The target is a putative pre-16S rRNA nuclease from Betaproteobacteria, and the sequence shown may be a single domain of it. Its site is an exposed β-strand edge flanked by helices and loops. The binder is a 63-residue miniprotein.

Target: MTQFNTYDLKEIIEKKGSVLAFDLGIKKIGVAVGNNVLKTSRNLITFYSKNKNQRIEKIKQLVNEWQPVYLVLGLPLNQDLSANDTTKFCINTAKDIEKNINLPIFFVNENYSSTSAEEFIKDLGNKKQKNNNALVDQVAANIILQSHFNEVEKQMRSLDA

Starting binder: QSGVFMFIVFKSNGDLTIEISATAKDKGDREARRIFRAIRKAVKEINREDEEEEKEKEKEKEQ

In silico complex, binder last:
Amino acid sequence: MTQFNTYDLKEIIEKKGSVLAFDLGIKKIGVAVGNNVLKTSRNLITFYSKNKNQRIEKIKQLVNEWQPVYLVLGLPLNQDLSANDTTKFCINTAKDIEKNINLPIFFVNENYSSTSAEEFIKDLGNKKQKNNNALVDQVAANIILQSHFNEVEKQMRSLDA
Amino acid sequence: QSGVFMFIVFKSNGDLTIEISATAKDKGDREARRIFRAIRKAVKEINREDEEEEKEKEKEKEQ
């Protein structure tokens, strides 16, 4: 049985400050920012990157600007929860981030985050929907971050009871 | 729907550590364990590939 040090995890998720979340893609990355105290989140930006080095440099720029207390990454899995090439890409990106940015990284399972983002944008109606693929990525990152905050709140209730 | 989250901590010895927290709900707990196993397997494979690449570089330096 694997035993986790819940004291270290609790310390990290209780830090006051901002949180950045990423919906990772090879060419495009959606970003959301949240308030770790209020557990609220919003869309931030989508950026394009040609390669690993550019991707990491742009993430470093966002970290310098927002000074988040930790990061959240989406982690897609197959429907049967097996890992796939996209899963491995996300894990490799997390390793690259960790080597270059000394911040804790959380994964959130995101099998349906892009679908949920598309449904959310569709529900907003026909407003300014032309060529708005960047919005989908940002909303997906926002959904990822809100999913993380929801789970943190569940964990904190369990620890306090 | 319960989420599963984990974090990665870089240790000074170069290891990649993943910690997973799961809710105590019956269905979510089983899903969290399956997700953990899948991710740990993938991380182990990536770490092994990285170690093989480092050994290849060391051999080239010793020529």

Initially, the binder's first strand pairs with target Ile105 and Phe107, while its second helix lies along target Leu81, Lys88, Ile91 and Lys95. All structures and changes in binding described here are computed rather than measured. Each mutant is made from, and compared with, the parent, the best design up to that point.

## Mutant 1

Mutant Glu19→Arg with Glu45→Asp; predicted target binding is preserved. Arg19 only grazes target Tyr7, and the shorter Asp45 keeps the salt bridge to target Lys88, suggesting that either acid can serve. The parent stays.

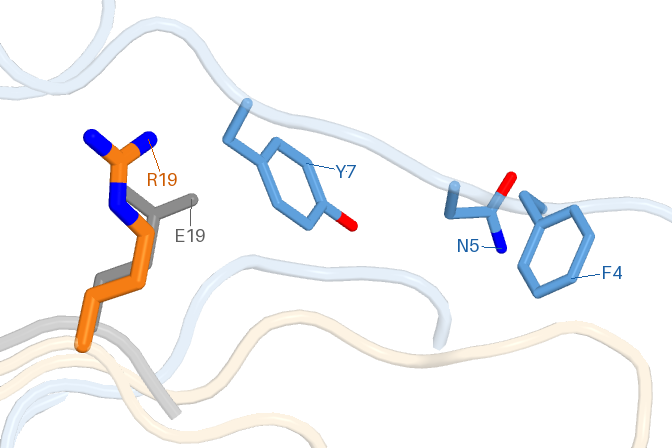
Glu19→Arg near target Phe4, Asn5 and Tyr7, with the old side chain gray, the new one orange and target residues blue. Throughout, dashed lines are the polar contacts of just the one model drawn; the discussion ignores those that don't recur across predictions.

## Mutant 2

Against the parent, the Gly3→Tyr variant ties on predicted affinity. Gly3 brushes target Glu151, and the ring makes similarly slight contact with target Asn109, Glu110 and Ser147. Binder Val4 gains a backbone hydrogen bond to target Asn109, but the second helix loses some packing. Gly3 stays.

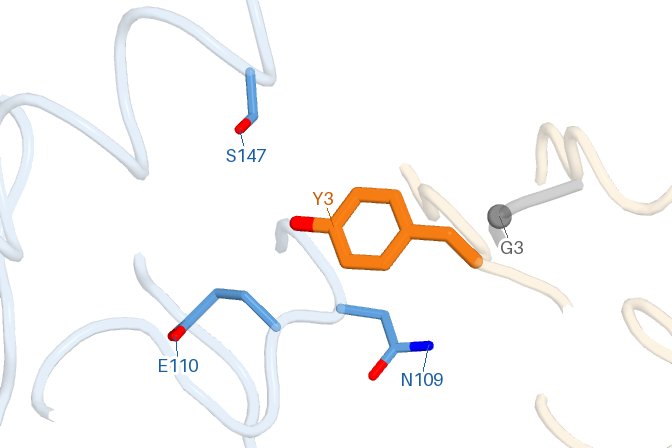
Gly3→Tyr with target Asn109, Glu110 and Ser147, the old binder laid onto the new pose.

## Mutant 3

Computationally, the binder carrying Gln1→Asn binds comparably to the parent. The pose shifts, but the terminal residue gives up only a glancing contact with target Lys154, so probably little is at stake. The parent is kept.

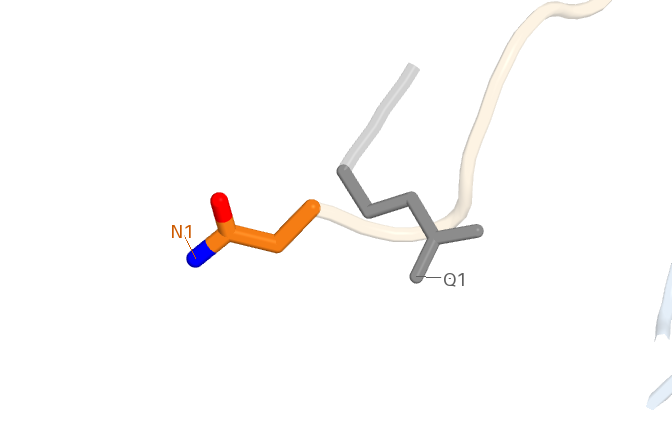
Gln1→Asn, with no target residue close enough to draw.

## Mutant 4

Mutant Gly3→Tyr with Ile20→Met; modelled binding is maintained. Tyr3 again only skims the target, now at Gln155, and neither residue at position 20 makes lasting contact. Neither substitution is kept.

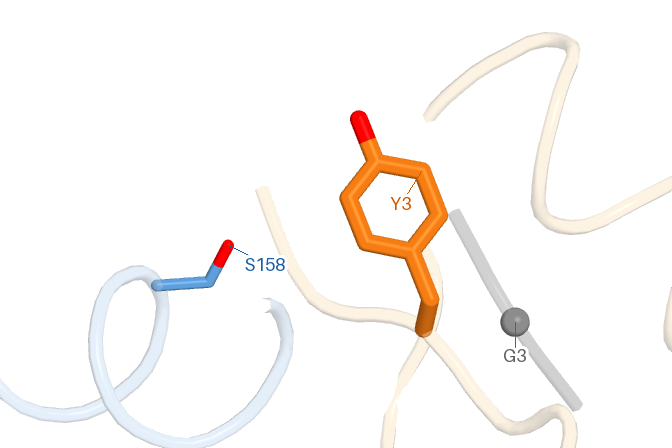
Gly3→Tyr with target Ser158, the old binder laid onto the new pose.

## Mutant 5

The variant with Ile8→Val, Leu16→Asn and Arg34→Met matches the parent in predicted affinity. Val8 still packs on target Phe107 but loses the backbone pairing with Ile105. Met34 stays against target Leu81 without arginine's hydrogen bond to the Asp80 backbone. Asn16 adds hydrogen bonds to target Lys95 and Lys99, perhaps offsetting these losses. The parent stands.

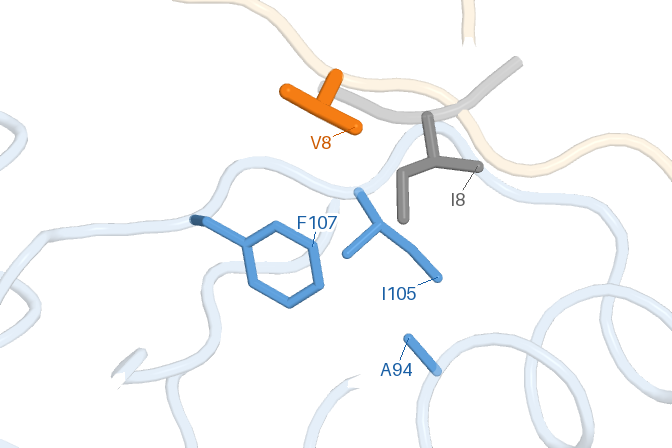
Ile8→Val beside target Ala94, Ile105 and Phe107.

## Mutant 6

Computationally, the binder carrying Arg34→Lys and Ala38→Ser binds more favorably than the parent. Lys34 retains packing on target Leu81 but drops the bond to Asp80. Ser38 rests on target Ser82, as alanine does, and adds a hydrogen bond to the Leu81 backbone. A small hydroxyl suits a loop's exposed backbone, though neither substitution is tested alone. This becomes the parent.

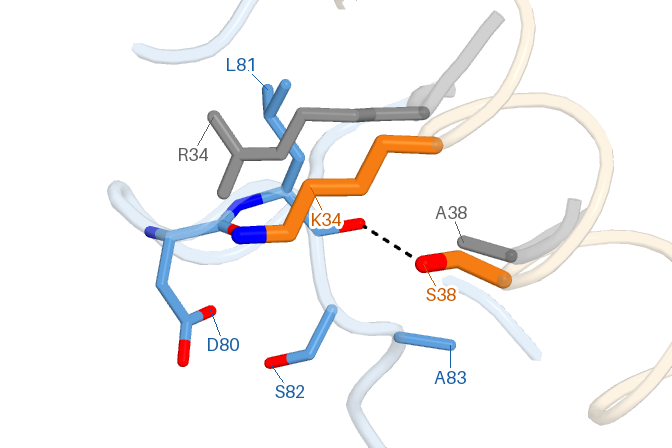
Ala38→Ser and Arg34→Lys along target Asp80, Leu81, Ser82 and Ala83.

## Mutant 7

Mutant Lys34→Leu; predicted binding is essentially unchanged. Both side chains pack on target Leu81, which suggests that an aliphatic stretch suffices here, with or without a charge. Lys34 stays.

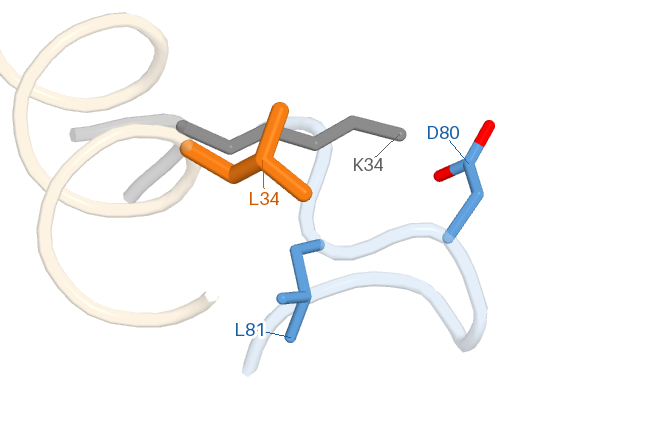
Lys34→Leu beside target Asp80 and Leu81.

## Mutant 8

Against the parent, the Glu19→Thr, Thr23→Leu and Glu49→Gln variant ties on computed affinity. Leu23 turns slight contact into packing on target Leu9 and Gln155. However, Thr19 loses touch with target Phe4, neutral Gln49 cannot form a salt bridge with target Lys88, and binder Glu45 loses its own. Gain and loss may cancel, and the parent remains.

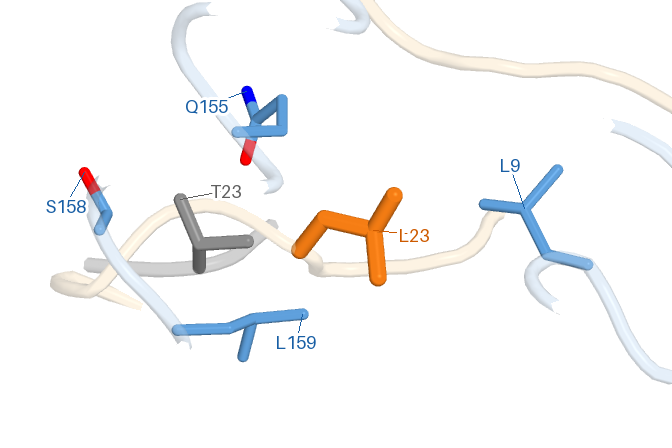
Thr23→Leu among target Leu9, Gln155, Ser158 and Leu159.

## Mutant 9

In the model, the binder carrying Ser2→Tyr binds about as well as the parent. The ring packs on target Lys154, where serine has no steady partner, but this peripheral contact apparently adds little. Ser2 stays.

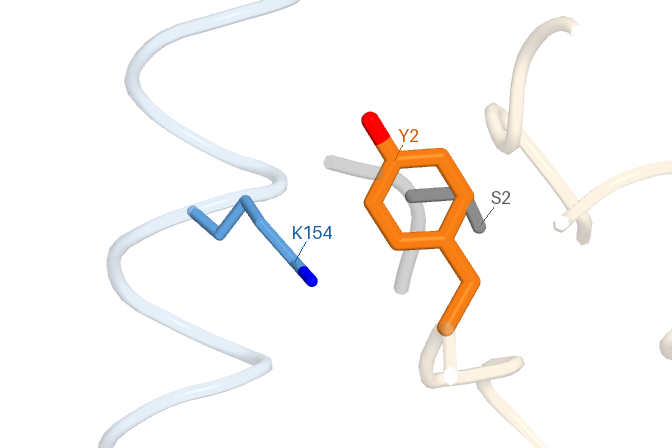
Ser2→Tyr with target Lys154, the old binder laid onto the new pose.

## Mutant 10

Mutant Val4→Thr, Ala42→Val and Asp50→Glu; predicted target binding is enhanced. Val42 packs on target Lys88 and Ile91, which alanine scarcely reaches. The longer Glu50 moves its salt bridge from target Lys95 to Lys99, while Thr4, like valine, touches the target only lightly. Better filling at position 42 is a plausible cause, but the pose also shifts and no substitution is isolated. All three are carried forward.

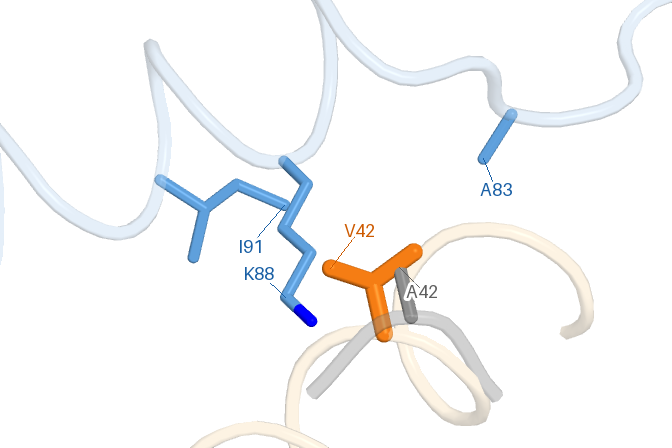
Ala42→Val against target Ala83, Lys88 and Ile91.

## Mutant 11

Against the parent, the Ile20→Pro variant wins on predicted affinity. Neither residue makes steady contact with the target, so the effect appears indirect. The pose shifts, bringing binder Ile8 onto target Phe4, binder Phe10 onto target Thr2 and binder Ile18 onto target Ile91. Proline restricts the backbone and may reshape the second strand, which methionine in mutant 4 would not be expected to do. Pro20 joins the parent.

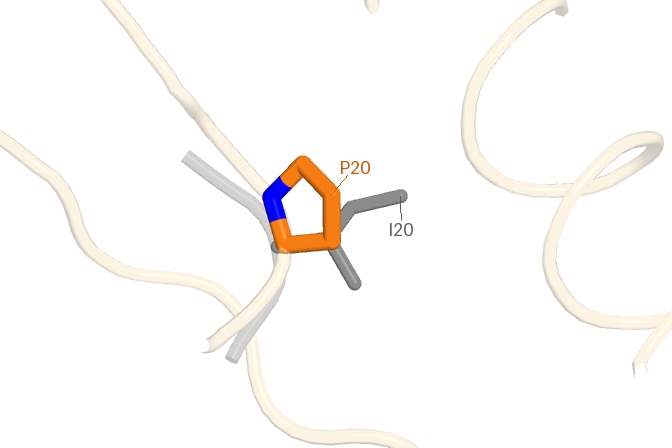
Ile20→Pro, with no target residue near enough to draw.

## Mutant 12

Computationally, the binder carrying Met6→Val and Ile46→Tyr binds far less favorably than the parent. Val6 gives up methionine's packing on target Leu9 and Phe106. Tyr46 reaches target Lys95 and hydrogen-bonds to Asp96, but leaves Lys88 and Ile91. The pose shifts, and binder Gly3 and Phe5 lose their backbone bonds to target Asn109. Either substitution could be responsible, and both are dropped.

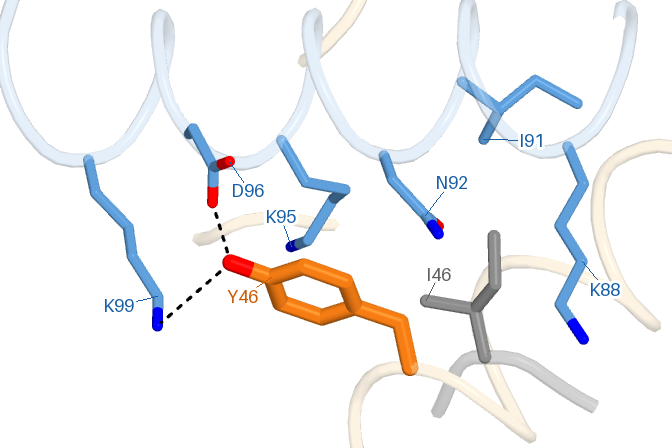
Ile46→Tyr with target Lys88, Ile91, Asn92, Lys95, Asp96 and Lys99.

## Mutant 13

Mutant Phe10→Trp with Glu31→Met; predicted binding is greatly diminished. Met31 packs on target Leu81 just as glutamate does. Trp10 leaves target Thr2 and Phe4 for a broad patch including Ile91, Lys95 and Phe107, and pairs with the Ile105 backbone. The pose shifts and the bonds to target Asn109 are again lost, suggesting that the strand slips along its partner. The parent is retained.

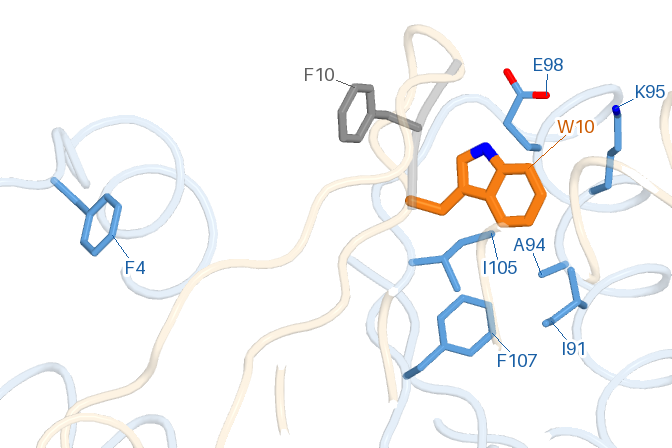
Phe10→Trp with target Phe4, Ile91, Ala94, Lys95, Glu98, Ile105 and Phe107.

## Mutant 14

Against the parent, the Ile39→Met variant loses heavily on predicted affinity. Isoleucine packs on target Leu75, and methionine extends further, to Ile91 and Phe107. Meanwhile binder Ile18 loses target Phe107, and binder Ile8 and Phe10 lose target Phe4 and Thr2, respectively. The longer chain probably crowds an already occupied space. Ile39 stays.

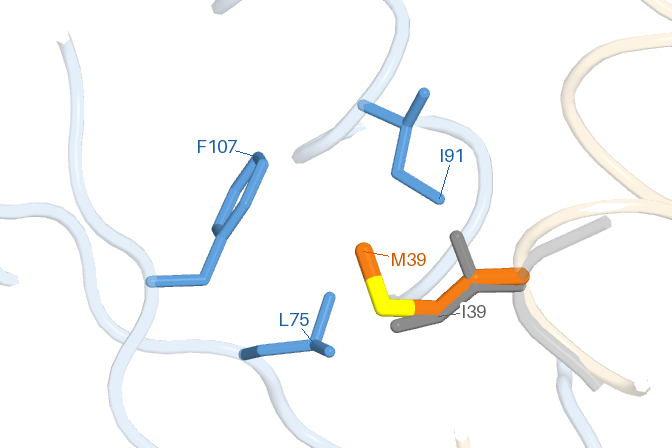
Ile39→Met among target Leu75, Ile91 and Phe107.

## Mutant 15

Computationally, the binder carrying Ala22→Pro compares favorably with the parent. Alanine merely brushes target Thr6, whereas the proline ring packs on target Leu9 and Gln155, and binder Ile8 also reaches Leu9. Proline is well suited to the beginning of a helix and may steady this one while adding nonpolar contact. It is carried forward.

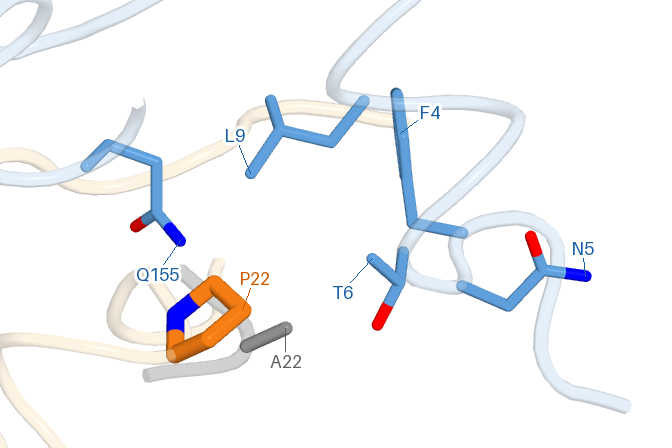
Ala22→Pro with target Phe4, Asn5, Thr6, Leu9 and Gln155.

## Mutant 16

Mutant Ile8→Arg, Ile18→Ala and Phe36→Tyr; predicted binding is sharply reduced. Arg8 keeps target Phe106 and hydrogen-bonds to the Tyr7 backbone, but abandons Phe4 and Leu9. Ala18 no longer reaches target Ile91 or Phe107, and position 36 makes no steady contact either way. Lost hydrophobic packing is the likely cause, though the effects cannot be separated. The parent is kept.

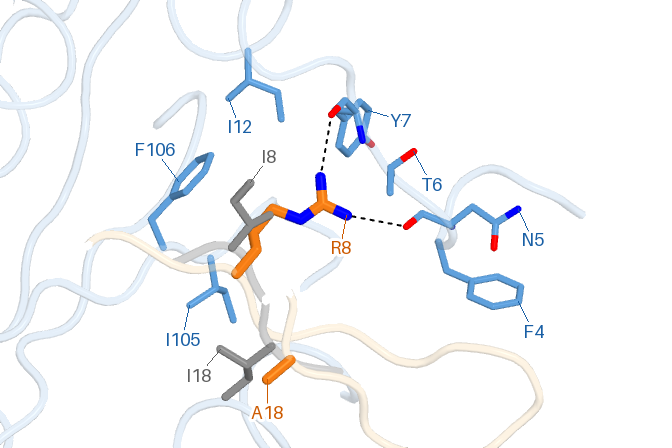
Ile8→Arg and Ile18→Ala with target Phe4, Asn5, Thr6, Tyr7, Ile12, Ile105 and Phe106.

## What the predictions favor

The best design is mutant 15, which carries Val4→Thr, Ile20→Pro, Ala22→Pro, Arg34→Lys, Ala38→Ser, Ala42→Val and Asp50→Glu. It is predicted to bind far better than the starting binder, with a confidently modelled interface.

Final binder: QSGTFMFIVFKSNGDLTIEPSPTAKDKGDREARKIFRSIRKVVKEINREEEEEEKEKEKEKEQ

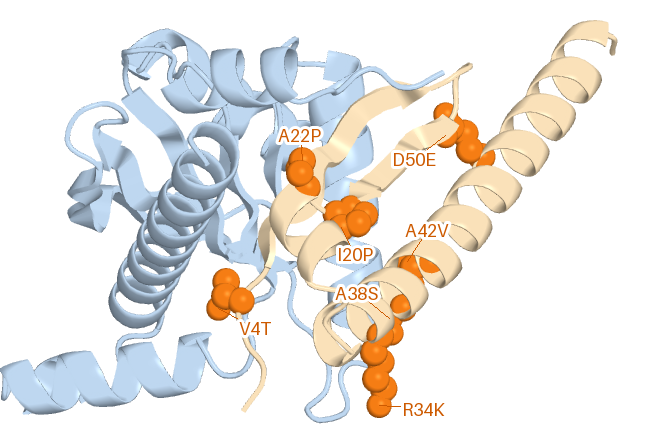
The final complex, with the target pale blue, the binder pale orange and side chains that differ from the start as orange spheres.

The predictions favor a binder that extends the target's sheet. Binder Phe7 and Val9 pair with target Phe107 and Ile105, one residue along from the starting register, and Gly3 and Phe5 bond to target Asn109. Nonpolar side chains cover both faces: binder Met6, Ile8 and Pro22 meet the patch around target Leu9 and Phe106, while Ile18, Ile39, Val42 and Ile46 cover the patch formed by target Leu75, Ile91 and Phe107. Proline at binder position 20 appears to help through shape.

At the rim, the favored design places an aliphatic chain at position 34 against target Leu81, a small hydrogen-bond donor at 38, and acids at 45, 49 and 50 facing target Lys88 and Lys99. Substitutions at the first three binder positions make little predicted difference.

The model argues against methionine at position 39. Less certainly, since they are tested only in combination, it disfavors larger aromatics at 10 and 46, smaller residues at 6 and 18, and a charge at 8. Above all, it disfavors new contacts that come at the cost of the existing strand pairing or hydrophobic packing.